The surface our nanobody covers is a stretch of β-strands and their flanking loops on a DUF306 domain-containing protein. The strands offer mostly nonpolar side chains, while the loops carry several aspartates.

Here is the target: MLETAQAALPLQITRAELGPDPILLLSGPGWAANFSCDWSLEGNGHRIDRNYSDGNILNDAAECTTQDLEFLIDQQIEAITSNAQMIDPIFQISGGIELRVHAETDIDPWVLGLPGITLVGIADKPQ

And here is the starting nanobody: QWQLVESGGGLVQAGGSLRLSCTASGFTGRSYPMGWYRQTAGNEREWVAFITSDGRARYADSVKGRFTISRDNAKNTVYLQMNSLKPEDTAVYYCATYVIEGPENLTYWGQGTPVTVSS

Predicted structure:
Amino acid sequence: MLETAQAALPLQITRAELGPDPILLLSGPGWAANFSCDWSLEGNGHRIDRNYSDGNILNDAAECTTQDLEFLIDQQIEAITSNAQMIDPIFQISGGIELRVHAETDIDPWVLGLPGITLVGIADKPQ
Amino acid sequence: QWQLVESGGGLVQAGGSLRLSCTASGFTGRSYPMGWYRQTAGNEREWVAFITSDGRARYADSVKGRFTISRDNAKNTVYLQMNSLKPEDTAVYYCATYVIEGPENLTYWGQGTPVTVSS
Repeated sequence: MLETAQAALPLQITRAELGPDPILLLSGPGWAANFSCDWSLEGNGHRIDRNYSDGNILNDAAECTTQDLEFLIDQQIEAITSNAQMIDPIFQISGGIELRVHAETDIDPWVLGLPGITLVGIADKPQ
Repeated sequence: QWQLVESGGGLVQAGGSLRLSCTASGFTGRSYPMGWYRQTAGNEREWVAFITSDGRARYADSVKGRFTISRDNAKNTVYLQMNSLKPEDTAVYYCATYVIEGPENLTYWGQGTPVTVSS
């Protein structure tokens, strides 16, 4: 999994959106991804956290809109720090920004779509 | 190709209950996160409830304790059990999902099911 994702880097971000609850939606030329798990964006004076508890949203992402993601536009995913199975990966984004995944209990916590292949994230403790 | 169909709406007296269903078709091999929204005339759609692929539920403050979202992945169906209904809950209810198809992020919306709560 990791080798396939690394071979697609860099991934230019031309769209960034928040769906409900909030799902992070990223895309660019030849790729798209969503993150329906807990996640965080941090770096270069920015911080947005999606934190999950017993059916309630307890973090700042719930108070954000798509406009709050404009700092990601024209940045690119440059590296991925993870094990070979990409459990809880860290996506290194240009501009000193990190996207961290925290997908301990989710089924299919994130999806990365590339031409001809779809990579589906794995949780450390799937239910 | 990809379709979401809501059902279960109708007219009910305040304090009553309704159960909405959202059935997905055209999806292959995966469970998707699903959300419920509602909309009144002249207003934007308001998020109501959300359920992850593995069944973890979240609710808007206005419906907590009264509404319950659940799913049956074998039937590709998500449910919204609405109890203790109030006239303020009157709206068209929509389901939605987020799908990656190749390099595309897509949002699919149902056509909506109207709910009217009379006093």

We number each chain sequentially, without an antibody scheme. Every structure is a computational prediction, and every effect is calculated from its interface rather than measured.

We begin with R30L/R58W/Y59T/I100F. Binder R58 forms a salt bridge with target D21, and I100 rests on target A32, A33, N34 and V111; R30 and Y59 make little or no contact. The variant is a much poorer predicted binder than the start, with no reliable placement on the target. Phenylalanine may be too bulky for that patch, though we cannot separate the mutations.

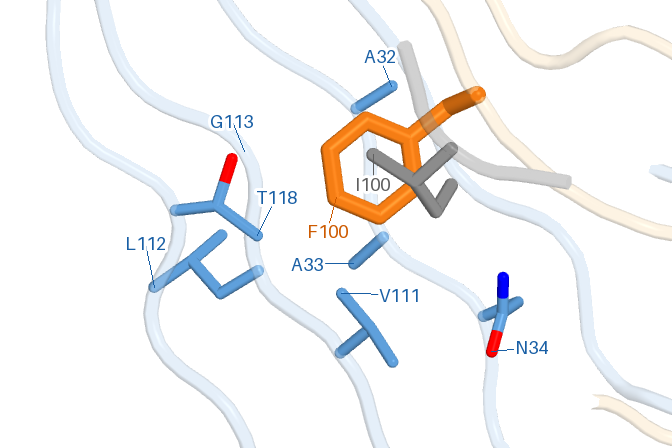
I100F beside target A32, N34 and V111, with the old side chain gray, the new one orange and target residues blue. Each close-up shows one of several predicted models, with close polar atoms joined by dashes; some don't hold up in repeat predictions, and the text doesn't count them.

Now take I100D/N105L, both in CDR3. I100 covers that same patch, while binder N105 hydrogen-bonds to the backbone of target L26 and A33. The pair is predicted to destabilize the complex severely, and no dependable pose emerges. Burying a charge is probably costly, and leucine's side chain cannot make those hydrogen bonds.

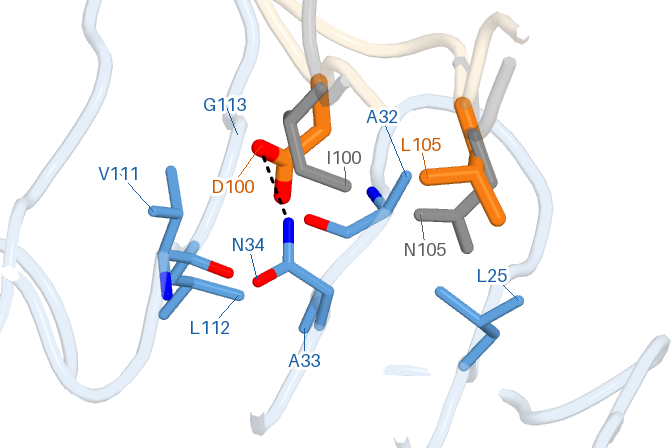
I100D/N105L near target L25, A33 and V111.

F50R/R58F moves us to CDR2, where F50 lies against target P20, D21 and I23, and R58 pairs with D21. Predicted binding is far poorer. The model cannot settle on an arrangement, so we can only suspect that arginine covers the proline and isoleucine less well than a ring does.

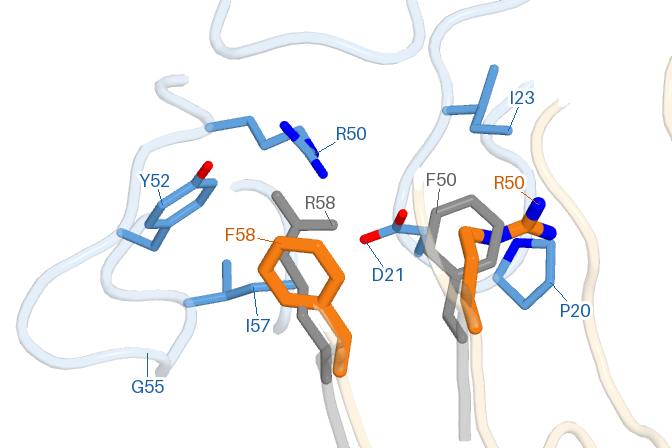
F50R/R58F with target P20, D21, I23 and Y52.

In T52S/S53K/R56F/Y98G, the original T52 only grazes the target, S53 touches target I107, R56 pairs with target D106, and Y98 covers target P20, I23 and L25. This is a much poorer predicted binder, and its position is uncertain. A cavity left by the tyrosine and a lost salt bridge are both plausible causes.

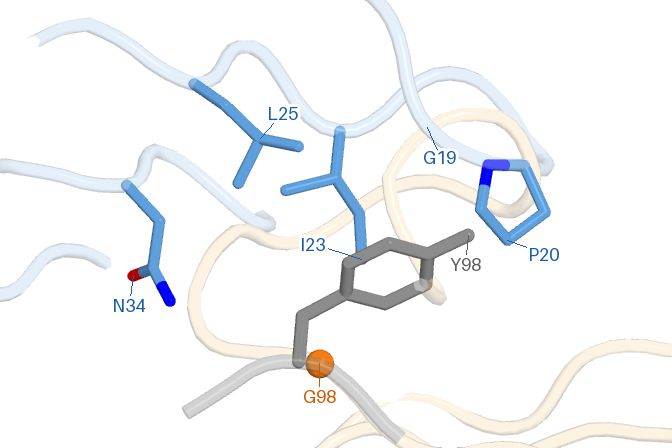
Y98G near target P20, I23 and L25, with the variant laid onto the earlier design's pose.

S53M/R56W/Y98F/I100S revisits three of those positions, along with I100 on the patch around target V111. We get a large predicted destabilization and no trustworthy pose. Serine may leave the patch underfilled, and tryptophan cannot replace arginine's charge.

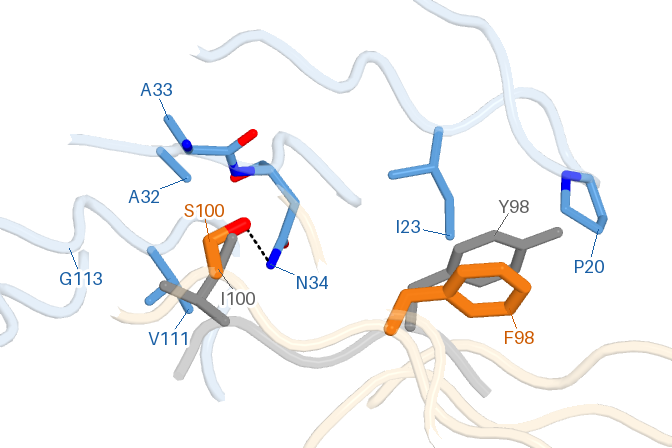
Y98F/I100S with target P20, I23, A32 and V111.

Next comes I100N/P103M, changing that isoleucine and the binder proline that sits on target G30 and W31. The result is a poorer predicted binder. N100 hydrogen-bonds to the backbone of target A32 but keeps its packing only with V111, while M103 extends to target L114 and P115. Lost nonpolar packing at 100 may outweigh the gains.

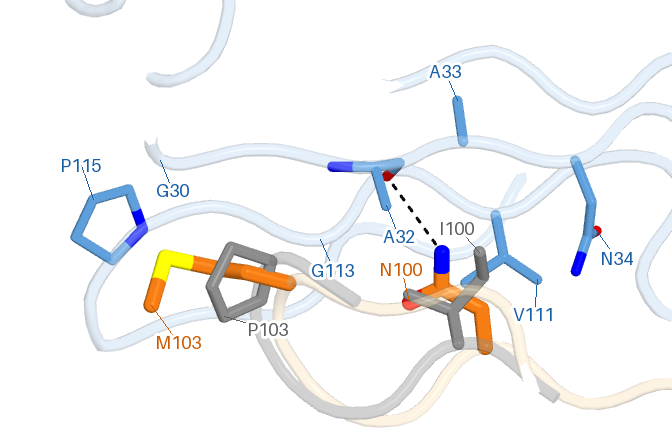
I100N/P103M beside target G30, A32, V111 and P115.

What about D54L/R56M? Binder D54 touches target I107 and lies near the like-charged D106, with which binder R56 forms a salt bridge. The mutations are predicted to destabilize the complex. L54 meets target T105 and D106, and M56 retains contact with target Y52. Losing the salt bridge probably costs more than removing the repulsion returns.

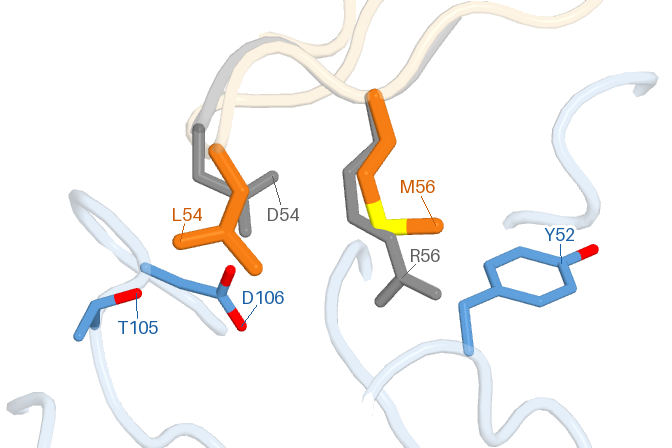
D54L/R56M with target Y52, T105 and D106, the old binder laid onto the new pose.

Still working from the starting design, P103V replaces just the proline on target G30 and W31. It is predicted to stabilize the complex greatly, and becomes the running best. Valine keeps both contacts and adds target L114 and P115, while binder R30 now leans on target D108. The branched side chain seems to fill this nonpolar site more fully.

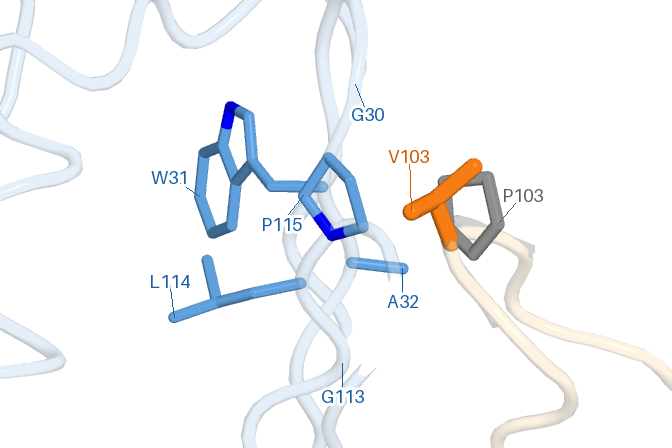
P103V among target G30, W31, L114 and P115.

On that background we have R58N/I100V. Binder R58 pairs with target D21 but also sits near the positive target R50; I100 occupies its usual patch. This is a better predicted binder, and we carry both mutations forward. V100 preserves the isoleucine's contacts, while N58 only brushes D21. Relief of charge repulsion may compensate for the salt bridge, although neither mutation is tested alone.

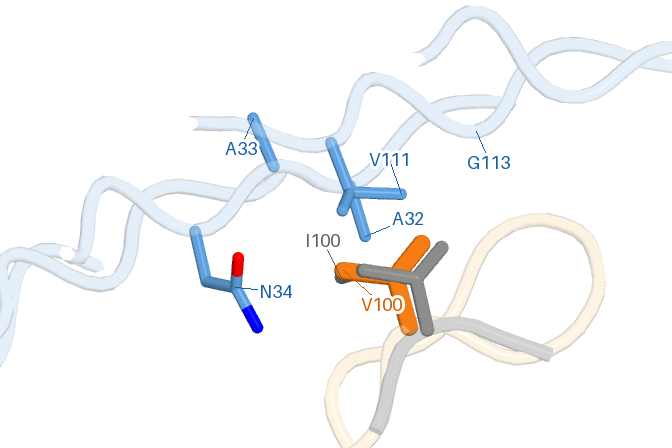
I100V against target A32, A33, N34 and V111.

T52R/D54G changes a threonine that skims target D21 and S36, and an aspartate that by now hydrogen-bonds to target T105 and touches I107. Together they are predicted to stabilize the complex, giving a new running best. Binder R52 forms salt bridges with target D21, D38 and D106, while G54 makes little contact. Adding a positive charge and removing a negative one plausibly suits these acidic loops.

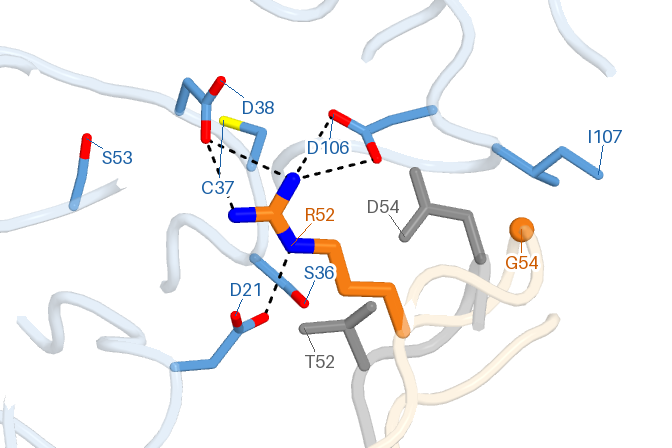
T52R/D54G with target D21, D38, D106 and I107.

Consider S31I/Y32H/Y98F/L106V. The backbone of binder S31 hydrogen-bonds to target D108, Y98 covers target P20, I23 and L25, and the other two have no lasting contact. Predicted binding is essentially unchanged, so the running best stays. I31 scarcely reaches D108, and F98 keeps the tyrosine's contacts, suggesting that the ring matters more than its hydroxyl.

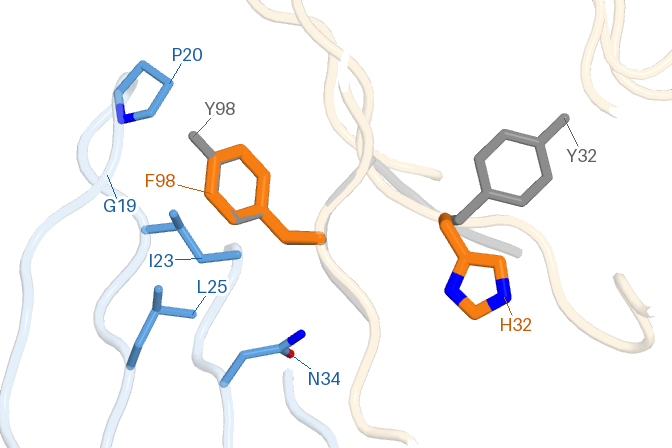
Y32H/Y98F, shown with target P20, I23 and L25.

S31I by itself changes only the serine bonded to target D108. It is neither a better nor a poorer predicted binder, and is set aside. The hydrogen bond survives, as a backbone bond can, and isoleucine adds a contact with target I107 that apparently counts for little alone.

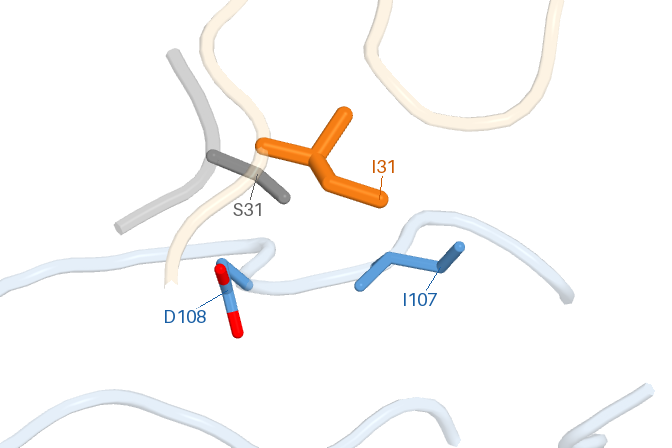
S31I beside target I107 and D108.

S31I/S53P/Y98F/V103T combines two familiar mutations with changes to S53, on target I107, and V103, in the site around target W31. The predicted stability holds level, and nothing is kept. P53 and T103 preserve their predecessors' contacts, while F98 loses target L25. Threonine's resemblance to valine in shape may explain why it fits.

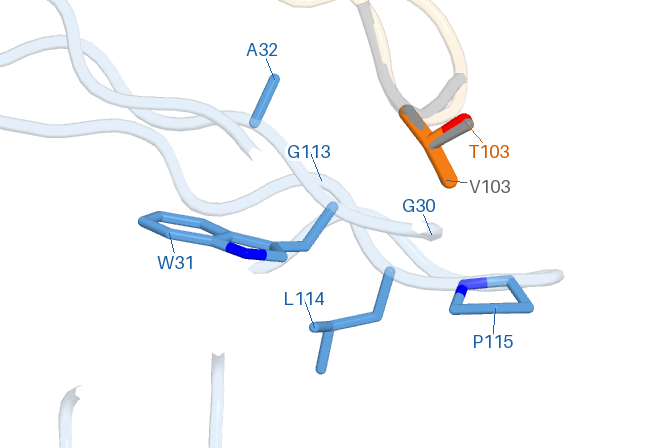
V103T among target G30, W31, L114 and P115.

In S31I/M34R/S53P/L106V, the two serines contact target D108 and I107 respectively, while M34 and L106 have no steady partner on the target. The variant is a better predicted binder and takes over as the running best. I31 and P53 both press against target I107; R34 and V106 stay out of contact. Elsewhere, binder P33 and F50 gain target I23, and Y98 loses L25. Nonpolar cover for I107 may help, but the previous variant has both serine mutations without benefit, so the contacts do not fully explain this.

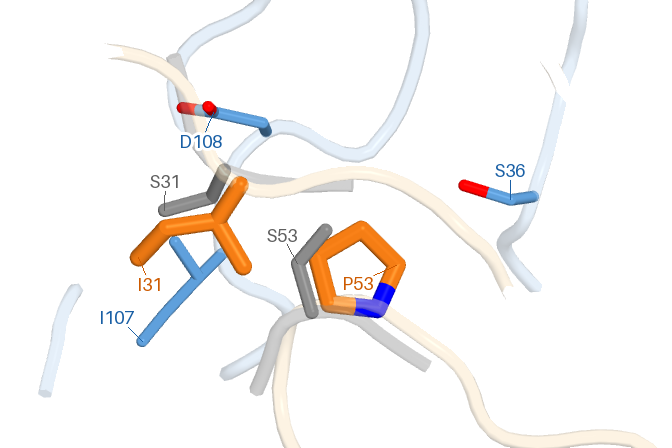
S31I/S53P near target S36, I107 and D108.

Then we have R34M/P53G/E104R/T107I. Binder P53 rests on target I107, E104 grazes target A32, and binder R34 and T107 make no consistent contact. The prediction is about the same, leaving the running best in place. G53 largely lets go of target I107 and binder P33 loses target I23, while Y98 regains target L25, so small effects may cancel.

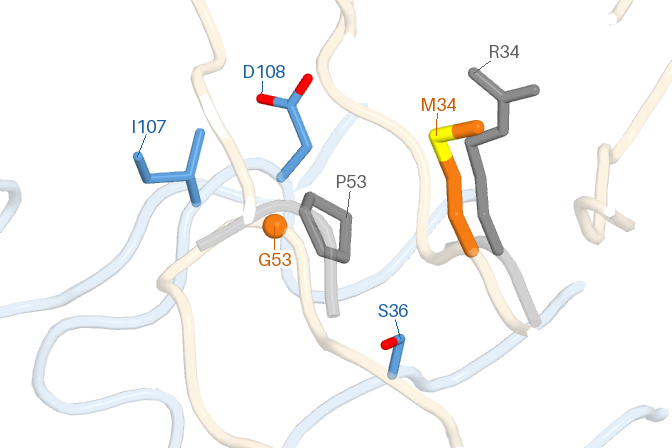
R34M/P53G, shown with target S36, I107 and D108.

R30P/F50K/P53M/R56N alters the peripheral R30, the ring on target P20, D21 and I23, the proline on target I107, and an arginine now paired with target D38. It is predicted to destabilize the complex sharply. Binder K50 hydrogen-bonds to the backbone of target P20, but loses I23 and approaches the like-charged target R50. The other new residues hardly engage. Lost packing, repulsion and the missing salt bridge probably all contribute.

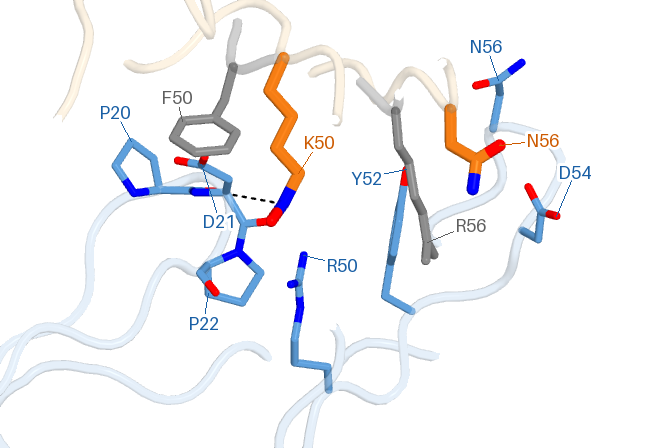
F50K/R56N with target P20, D21, R50 and Y52.

The overall best therefore carries S31I/M34R/T52R/S53P/D54G/R58N/I100V/P103V/L106V. It is a far better predicted binder than the start, with a confidently modelled interface.

Here is its sequence: QWQLVESGGGLVQAGGSLRLSCTASGFTGRIYPRGWYRQTAGNEREWVAFIRPGGRANYADSVKGRFTISRDNAKNTVYLQMNSLKPEDTAVYYCATYVVEGVENVTYWGQGTPVTVSS

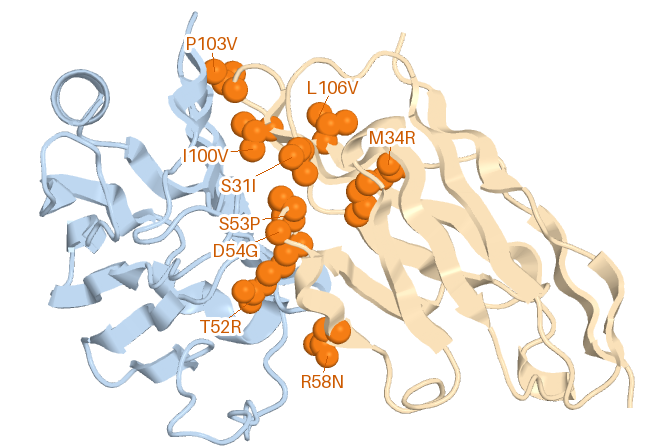
The whole final complex, with the target pale blue, the binder pale orange and side chains that differ from the start as orange spheres.

So what does this target want? Along its strands, the predictions favor compact, branched side chains from CDR3: valine at 103 against target W31, L114 and P115, the clearest single gain, and valine or isoleucine at 100. The better designs also keep aromatic rings at binder 50 and 98 over target P20 and I23, and binder N105 bonded to the target backbone.

Toward the loops, the predictions favor arginines at binder 52 and 56 facing the target's aspartates, with neutral residues at 54 and 58 and, less certainly, nonpolar residues at 31 and 53 beside target I107. They disfavor a bulky or polar residue at binder 100, a positive charge at 50, glycine at 98 and the loss of R56, though each of those warnings comes from mutations made in combination.